Client: The target is 4a-hydroxytetrahydrobiopterin dehydratase from Leptospira, and the binder is a nanobody, numbered sequentially along its chain.

Target sequence: MDPSELERIKKRIPSGWEIVSPEEIPVLEKTFHFTSYRSAVEFVNALAAIAEKMDHHPDLILRYNTVKVEVTTHSKKAITELDLSFVEKTEEVFLAL

Starting nanobody: QVQLVESVGGLVQPGDSLRLSCAASGPTEGIFAVAWFRQVPGKEREFVSHIMDVGYANYADSVEGRFTISRDSAKRTVYLQMNTLAPEDTAAYYCAAALNPRGRLKDVDAYDSWGQGTLVTVSS

The two are predicted to dock like this:
Amino acid sequence: MDPSELERIKKRIPSGWEIVSPEEIPVLEKTFHFTSYRSAVEFVNALAAIAEKMDHHPDLILRYNTVKVEVTTHSKKAITELDLSFVEKTEEVFLAL
Amino acid sequence: QVQLVESVGGLVQPGDSLRLSCAASGPTEGIFAVAWFRQVPGKEREFVSHIMDVGYANYADSVEGRFTISRDSAKRTVYLQMNTLAPEDTAAYYCAAALNPRGRLKDVDAYDSWGQGTLVTVSS
């Protein structure tokens, strides 16, 4: 991903998200914290609903009271508008649960 | 302004089922979530269930497994199927709509519009 595209994306992502590039594919990543495992599971299920509606699926790592969310467009080896939309929806859902 | 109209409730016996509907009108395109709350006289409104625009549904522990919330987007209507009703389910049931995410959907403060309420009585 070229530097100008990366800078444009950085200006659009919500607070707390980072861009990481494992295997040179840029990925949007954030870890969310919860007061209980049950709350974390509810968050995972809500994100699954977003993923199915958008036909765009993140990697989710559920631990006792955290969920790490990683999203990218593998077919493009890049962060696309689908990823940005997913991240925005994720934040809306986190606020609502 | 979004307006919500609940279906007529009823008087039923323990173990019966009842289906409530909540028809939405007005500028409904921005509805983020629709919920059902219930209230027994003298108590605060209690969360029953919500369904988000993305399709995720959630339930209070006291009704999970017995109640099902669903949505018919073409009719702009949300339903609450209430099975295995018990006397403790007796309450006024209200539907509510949230137009923007601004708080937890289990809290009454998340909701912008409310129906007038409909009474469900389960005989004791």

Where is the site?

Consultant: On a mostly helical surface, where the target's Ala46, Ile50, Ala96 and Leu97 offer nonpolar contact alongside its charged Glu42, Lys53, Lys89 and Glu92. Every structure and effect here is a computed prediction, with no laboratory measurement behind it.

Client: How would you rate Asn58→His/Arg102→Trp/Leu105→Ala in the binder: helpful, harmful or neutral?

Consultant: Very harmful, as predicted, with no reliable binding mode left. Asn58 and Arg102 only graze the target, but Leu105 in CDR3 rests on target Ala96 and shares a backbone hydrogen bond with it. Alanine may lose that packing, though any of the changes could be responsible.

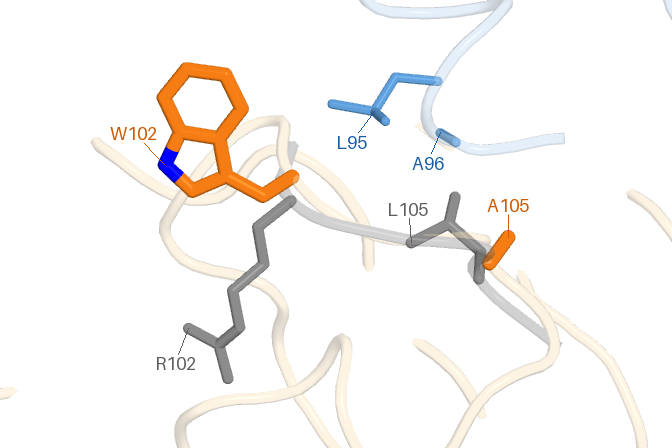
Arg102→Trp/Leu105→Ala overlaid on the earlier pose near target Leu95 and Ala96, with old side chains gray, new ones orange and target residues blue. Only one of the repeated predictions is pictured each time, with dashes for its possible hydrogen bonds; the text goes by what most predictions agree on, which may be fewer bonds.

Client: Is Phe32→Arg tolerated without loss of predicted affinity?

Consultant: No, predicted affinity falls steeply. Phe32 in CDR1 lies against target Glu92 and Ala96. Arginine could in principle pair with the glutamate, yet no convincing complex forms, suggesting that the ring's flat, nonpolar surface matters more.

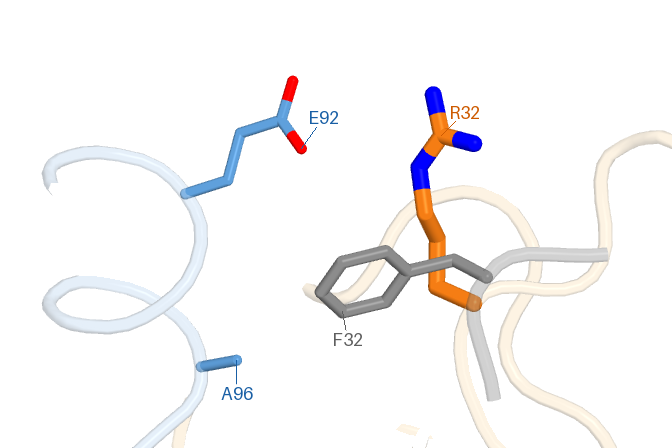
Phe32→Arg with target Glu92 and Ala96.

Client: Would Tyr111→Phe be expected to raise or lower binding?

Consultant: It is predicted to raise it, so this mutant becomes the running best. Neither residue at this CDR3 position keeps contact with the target, although binder Met52 gains packing against target Val93. Removing the hydroxyl may subtly resettle the loops, but local contacts don't explain the gain.

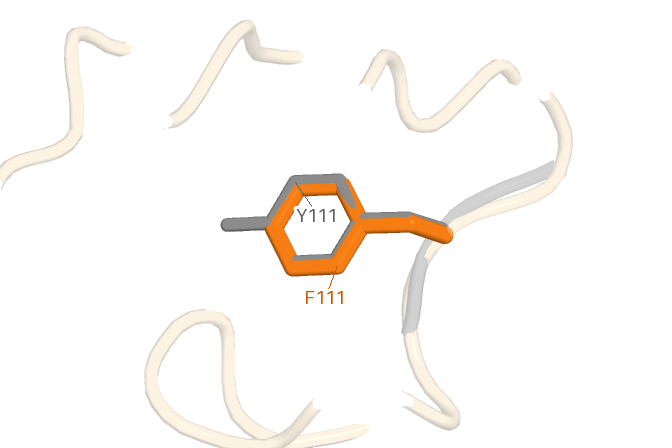
Tyr111→Phe, with no target residue close enough to draw.

Client: Could Tyr56→Lys cost the binder some grip?

Consultant: Yes, the modelled grip loosens drastically, and the placement becomes uncertain. Tyr56 in CDR2 covers target Asn45, Ala46 and Leu97. A thin, charged lysine is probably a poor substitute for a broad ring on that uncharged patch.

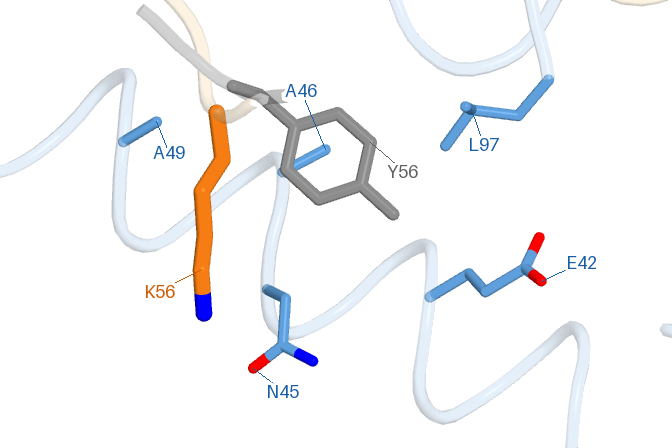
Tyr56→Lys overlaid on the earlier pose near target Asn45, Ala46 and Leu97.

Client: If Tyr56→Met were the only difference from the running best, would binding stay the same?

Consultant: No, it is predicted to drop sharply, again without a dependable pose. Methionine is nonpolar and uncharged, so hydrophobicity alone seems insufficient here. The ring's shape probably counts.

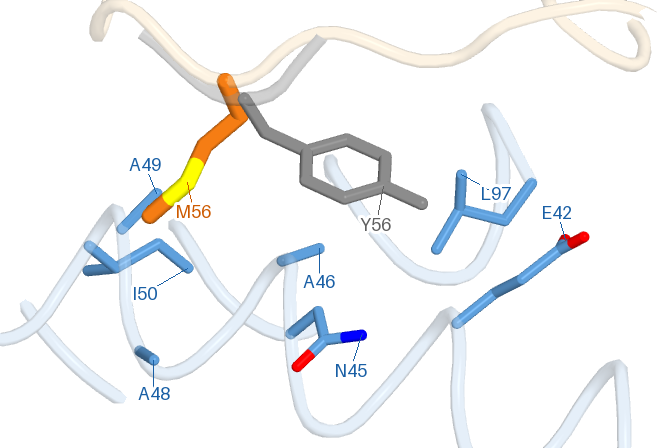
Tyr56→Met overlaid on the earlier pose near target Asn45, Ala46 and Leu97.

Client: Does Arg102→Lys/Arg104→Pro help, hurt or do neither?

Consultant: It helps predicted binding, and both CDR3 changes join the running best. Lys102 brushes target Leu95 as the arginine does. Pro104 gives up Arg104's hydrogen bond to the backbone of target Leu97 but still packs against that residue. Proline may stiffen the loop usefully, though the two effects can't be separated.

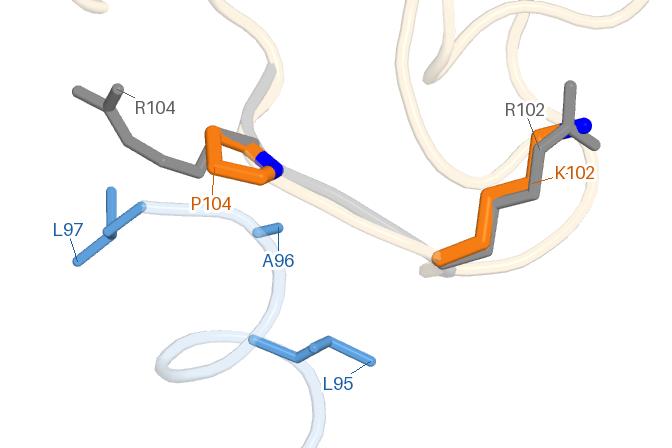
Arg102→Lys/Arg104→Pro with target Leu95, Ala96 and Leu97.

Client: Does predicted affinity survive Asp53→Tyr/Lys102→Arg/Gly103→Asp?

Consultant: No, much of the predicted affinity is lost, along with any trustworthy pose. Asp53 in CDR2 has a salt bridge to target Lys89 and a backbone hydrogen bond with target Lys53; tyrosine cannot keep the bridge. Aspartate at 103 might also crowd target Leu95 and Ala96, which the glycine skims. Arg102 appears in earlier designs that dock well, making it a less likely cause.

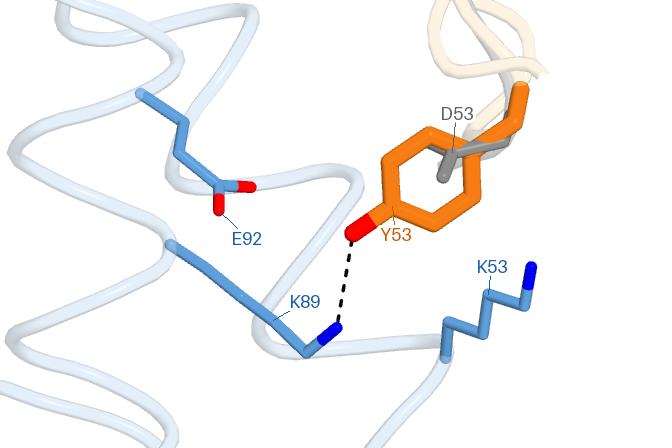
Asp53→Tyr with target Lys53, Lys89 and Glu92.

Client: Relative to the running best, which way would Pro104→Thr/Leu105→Pro move predicted binding?

Consultant: Far down, most likely, with no clear docking position. These residues meet target Leu97 and Ala96 respectively. Proline has no backbone NH and restricts the chain's shape, so at 105 it could disrupt the hydrogen bond with target Ala96. Threonine may contribute too.

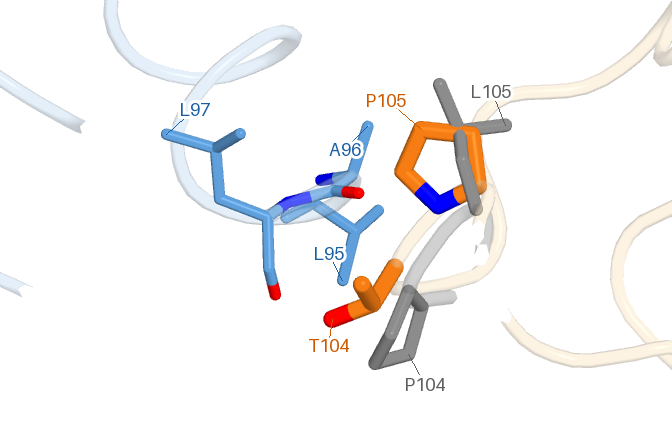
Pro104→Thr/Leu105→Pro overlaid on the earlier pose near target Leu95, Ala96 and Leu97.

Client: Might Gly30→Ser loosen the binder's hold?

Consultant: No, the predicted hold stays about as before. Neither residue at this CDR1 position makes lasting contact with the target, so a small side chain seems to matter little. The running best keeps glycine.

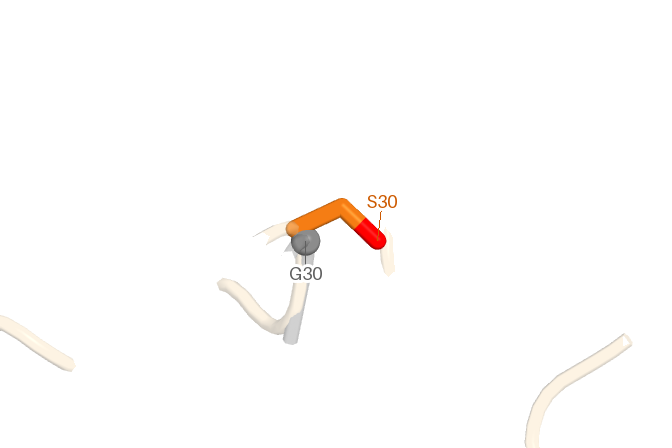
Gly30→Ser, with no target residue near enough to show.

Client: With only Pro101→Asn/Pro104→Met changed, would binding remain the same?

Consultant: No, it is expected to decrease greatly, and no credible complex emerges. Pro101 sits against target Glu92, and Pro104 against target Leu97. Replacing both may leave CDR3 too flexible. Earlier designs dock without proline at 104, which points tentatively to 101.

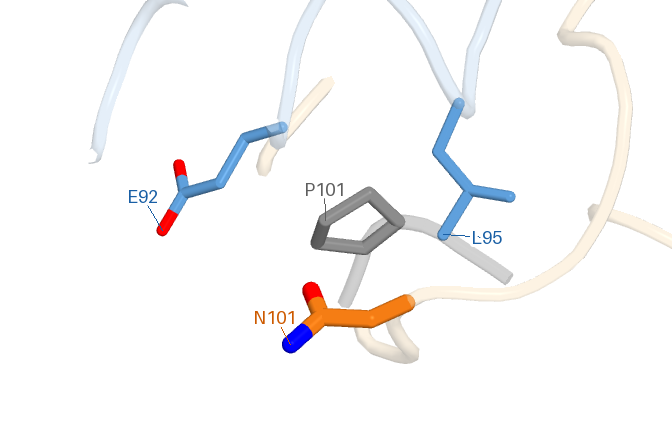
Pro101→Asn overlaid on the earlier pose near target Glu92 and Leu95.

Client: What is your rating of Ala57→Thr/Asn58→Lys/Asp109→Gly?

Consultant: It helps in the prediction, and all three changes enter the running best. In CDR2, Asn58 hardly reaches target Glu42, whereas the longer, positive Lys58 forms a salt bridge with it. That plausibly explains the gain, but isn't tested alone. Positions 57 and 109 make no stable target contact before or after. Meanwhile, binder Met52 loses contact with target Leu97, and binder Asp53 and Val54 lose their hydrogen bond and packing, respectively, with target Lys53.

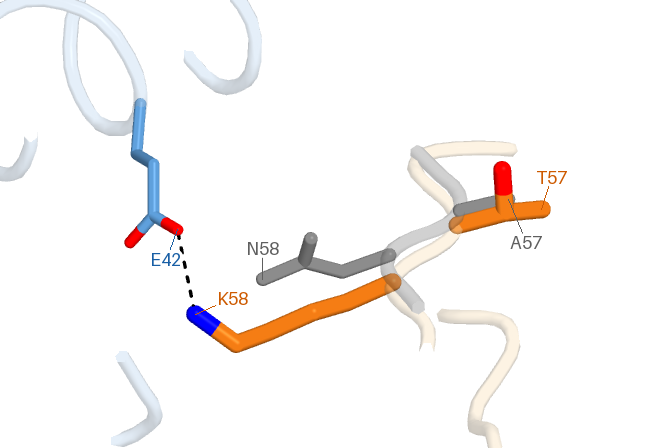
Ala57→Thr/Asn58→Lys with target Glu42.

Client: Is Tyr56→Trp/Pro101→Tyr/Pro104→Lys tolerated?

Consultant: No, computed affinity drops heavily and the pose is unresolved. Tryptophan may be too bulky for the patch around target Ala46, and tyrosine may not fit proline's place against target Glu92. Pro104 by now only skirts target residues 95 to 97, but could still shape the loop. No single change can be blamed.

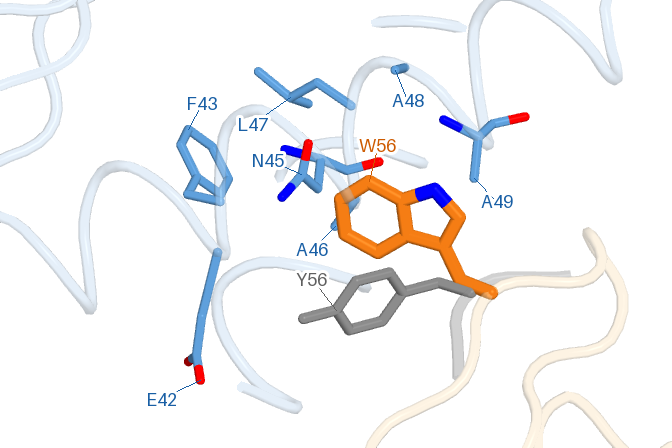
Tyr56→Trp overlaid on the earlier pose near target Glu42, Asn45, Ala46 and Ala49.

Client: Is Phe32→His/Pro101→Asn/Leu105→Ser predicted to raise or lower binding?

Consultant: It is expected to lower it greatly, leaving no well-defined complex. Three nonpolar side chains that together cover target Glu92 and Ala96 all become polar. These may prefer water to that surface, though their individual effects are unknown.

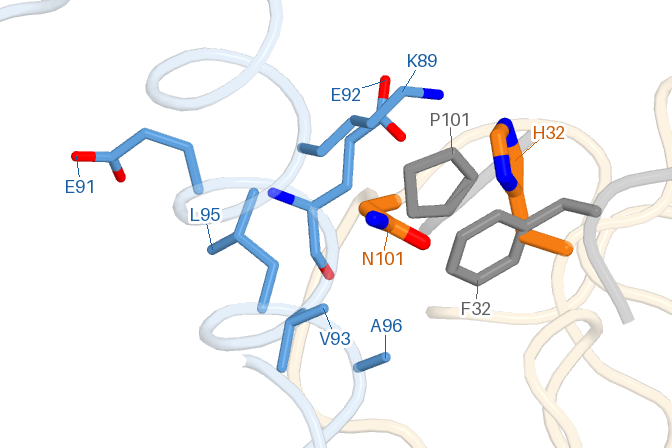
Phe32→His/Pro101→Asn with target Glu92, Val93, Leu95 and Ala96.

Client: Could Asp53→Ser/Tyr56→Phe weaken the grip?

Consultant: Yes, the predicted grip loosens, though the complex holds together. Phe56 keeps tyrosine's contacts and adds target Glu42. Ser53 trades the salt bridge to target Lys89 for a backbone hydrogen bond with target Lys53. Binder Met52 shifts from target Val93 to Leu97, and binder Val54 leaves target Lys89. The lost charge pair is a plausible cause, but the missing tyrosine hydroxyl could also matter.

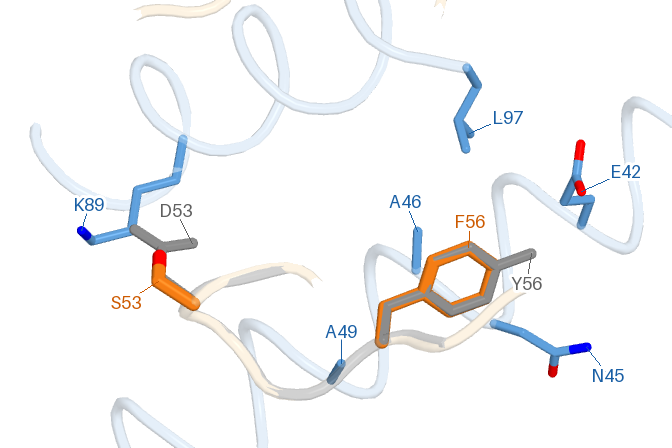
Asp53→Ser/Tyr56→Phe with target Glu42, Asn45, Ala46, Lys89 and Leu97.

Client: If Phe32→Leu/Leu105→Ser were the only difference, would binding be unchanged?

Consultant: No, it is predicted to fall a long way, with no settled pose. Both original residues press on target Ala96. Leucine lacks the ring's flat face, and serine is small and polar, so together they probably leave that alanine poorly covered.

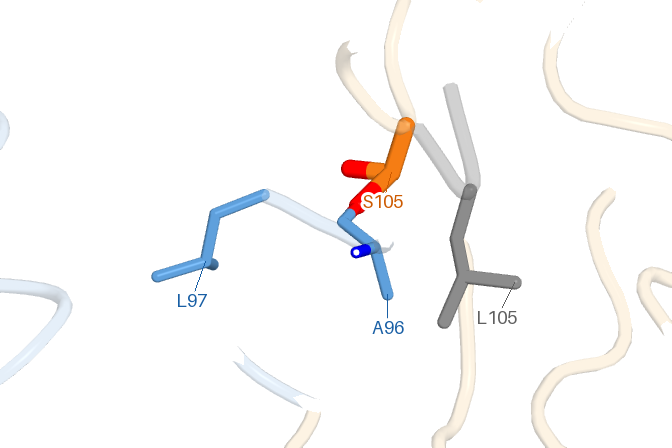
Leu105→Ser with target Ala96 and Leu97.

Client: Is Pro101→Leu helpful, harmful or neutral?

Consultant: Very harmful by prediction, and the binder has no reliable placement. Leucine is also nonpolar, so proline's compact fit against target Glu92, or its restraint on the backbone, seems to be what matters. That agrees with the mutants carrying asparagine or tyrosine here.

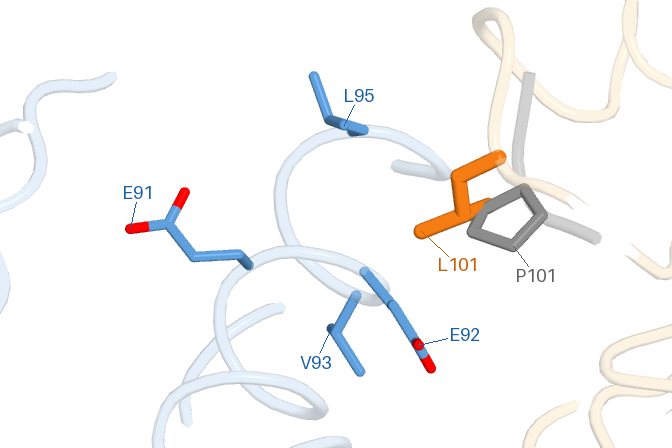
Pro101→Leu with target Glu91, Glu92, Val93 and Leu95.

Client: Which design is best overall?

Consultant: The one carrying Ala57→Thr/Asn58→Lys/Arg102→Lys/Arg104→Pro/Asp109→Gly/Tyr111→Phe. It is predicted to bind far better than the start, with a confidently modelled interface.

Final nanobody: QVQLVESVGGLVQPGDSLRLSCAASGPTEGIFAVAWFRQVPGKEREFVSHIMDVGYTKYADSVEGRFTISRDSAKRTVYLQMNTLAPEDTAAYYCAAALNPKGPLKDVGAFDSWGQGTLVTVSS

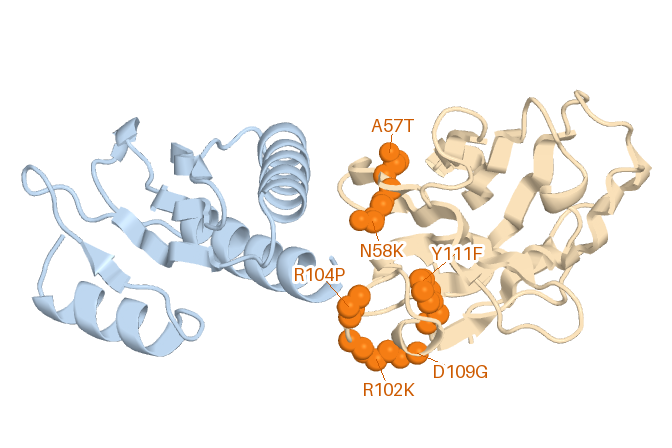
The final complex, with the target pale blue, the binder pale orange and side chains that differ from the start as orange spheres.

Client: So what does this target want from a binder?

Consultant: The predictions favor close packing supported by complementary charges. On the binder, that means an aromatic ring at 56, preferably tyrosine, over target Asn45, Ala46 and Leu97; Phe32 and Pro101 against target Glu92; and Phe32 and Leu105 on target Ala96, with Leu105's backbone hydrogen bond intact. Binder Met52 and Val54 add nonpolar contact with target Val93 and Ile50 respectively.

They also favor an acid at binder position 53 for target Lys89 and a base at 58 for target Glu42, as well as Pro104, though each is judged only alongside other changes. Phe111 appears to help indirectly. Binder Arg71 lies near the like-charged target Lys53, a possible liability that remains untested.

The changes to avoid are arginine at 32, lysine or methionine at 56 and leucine at 101. Small residues or proline at 105 also look risky, since every mutant carrying one is predicted to bind far worse.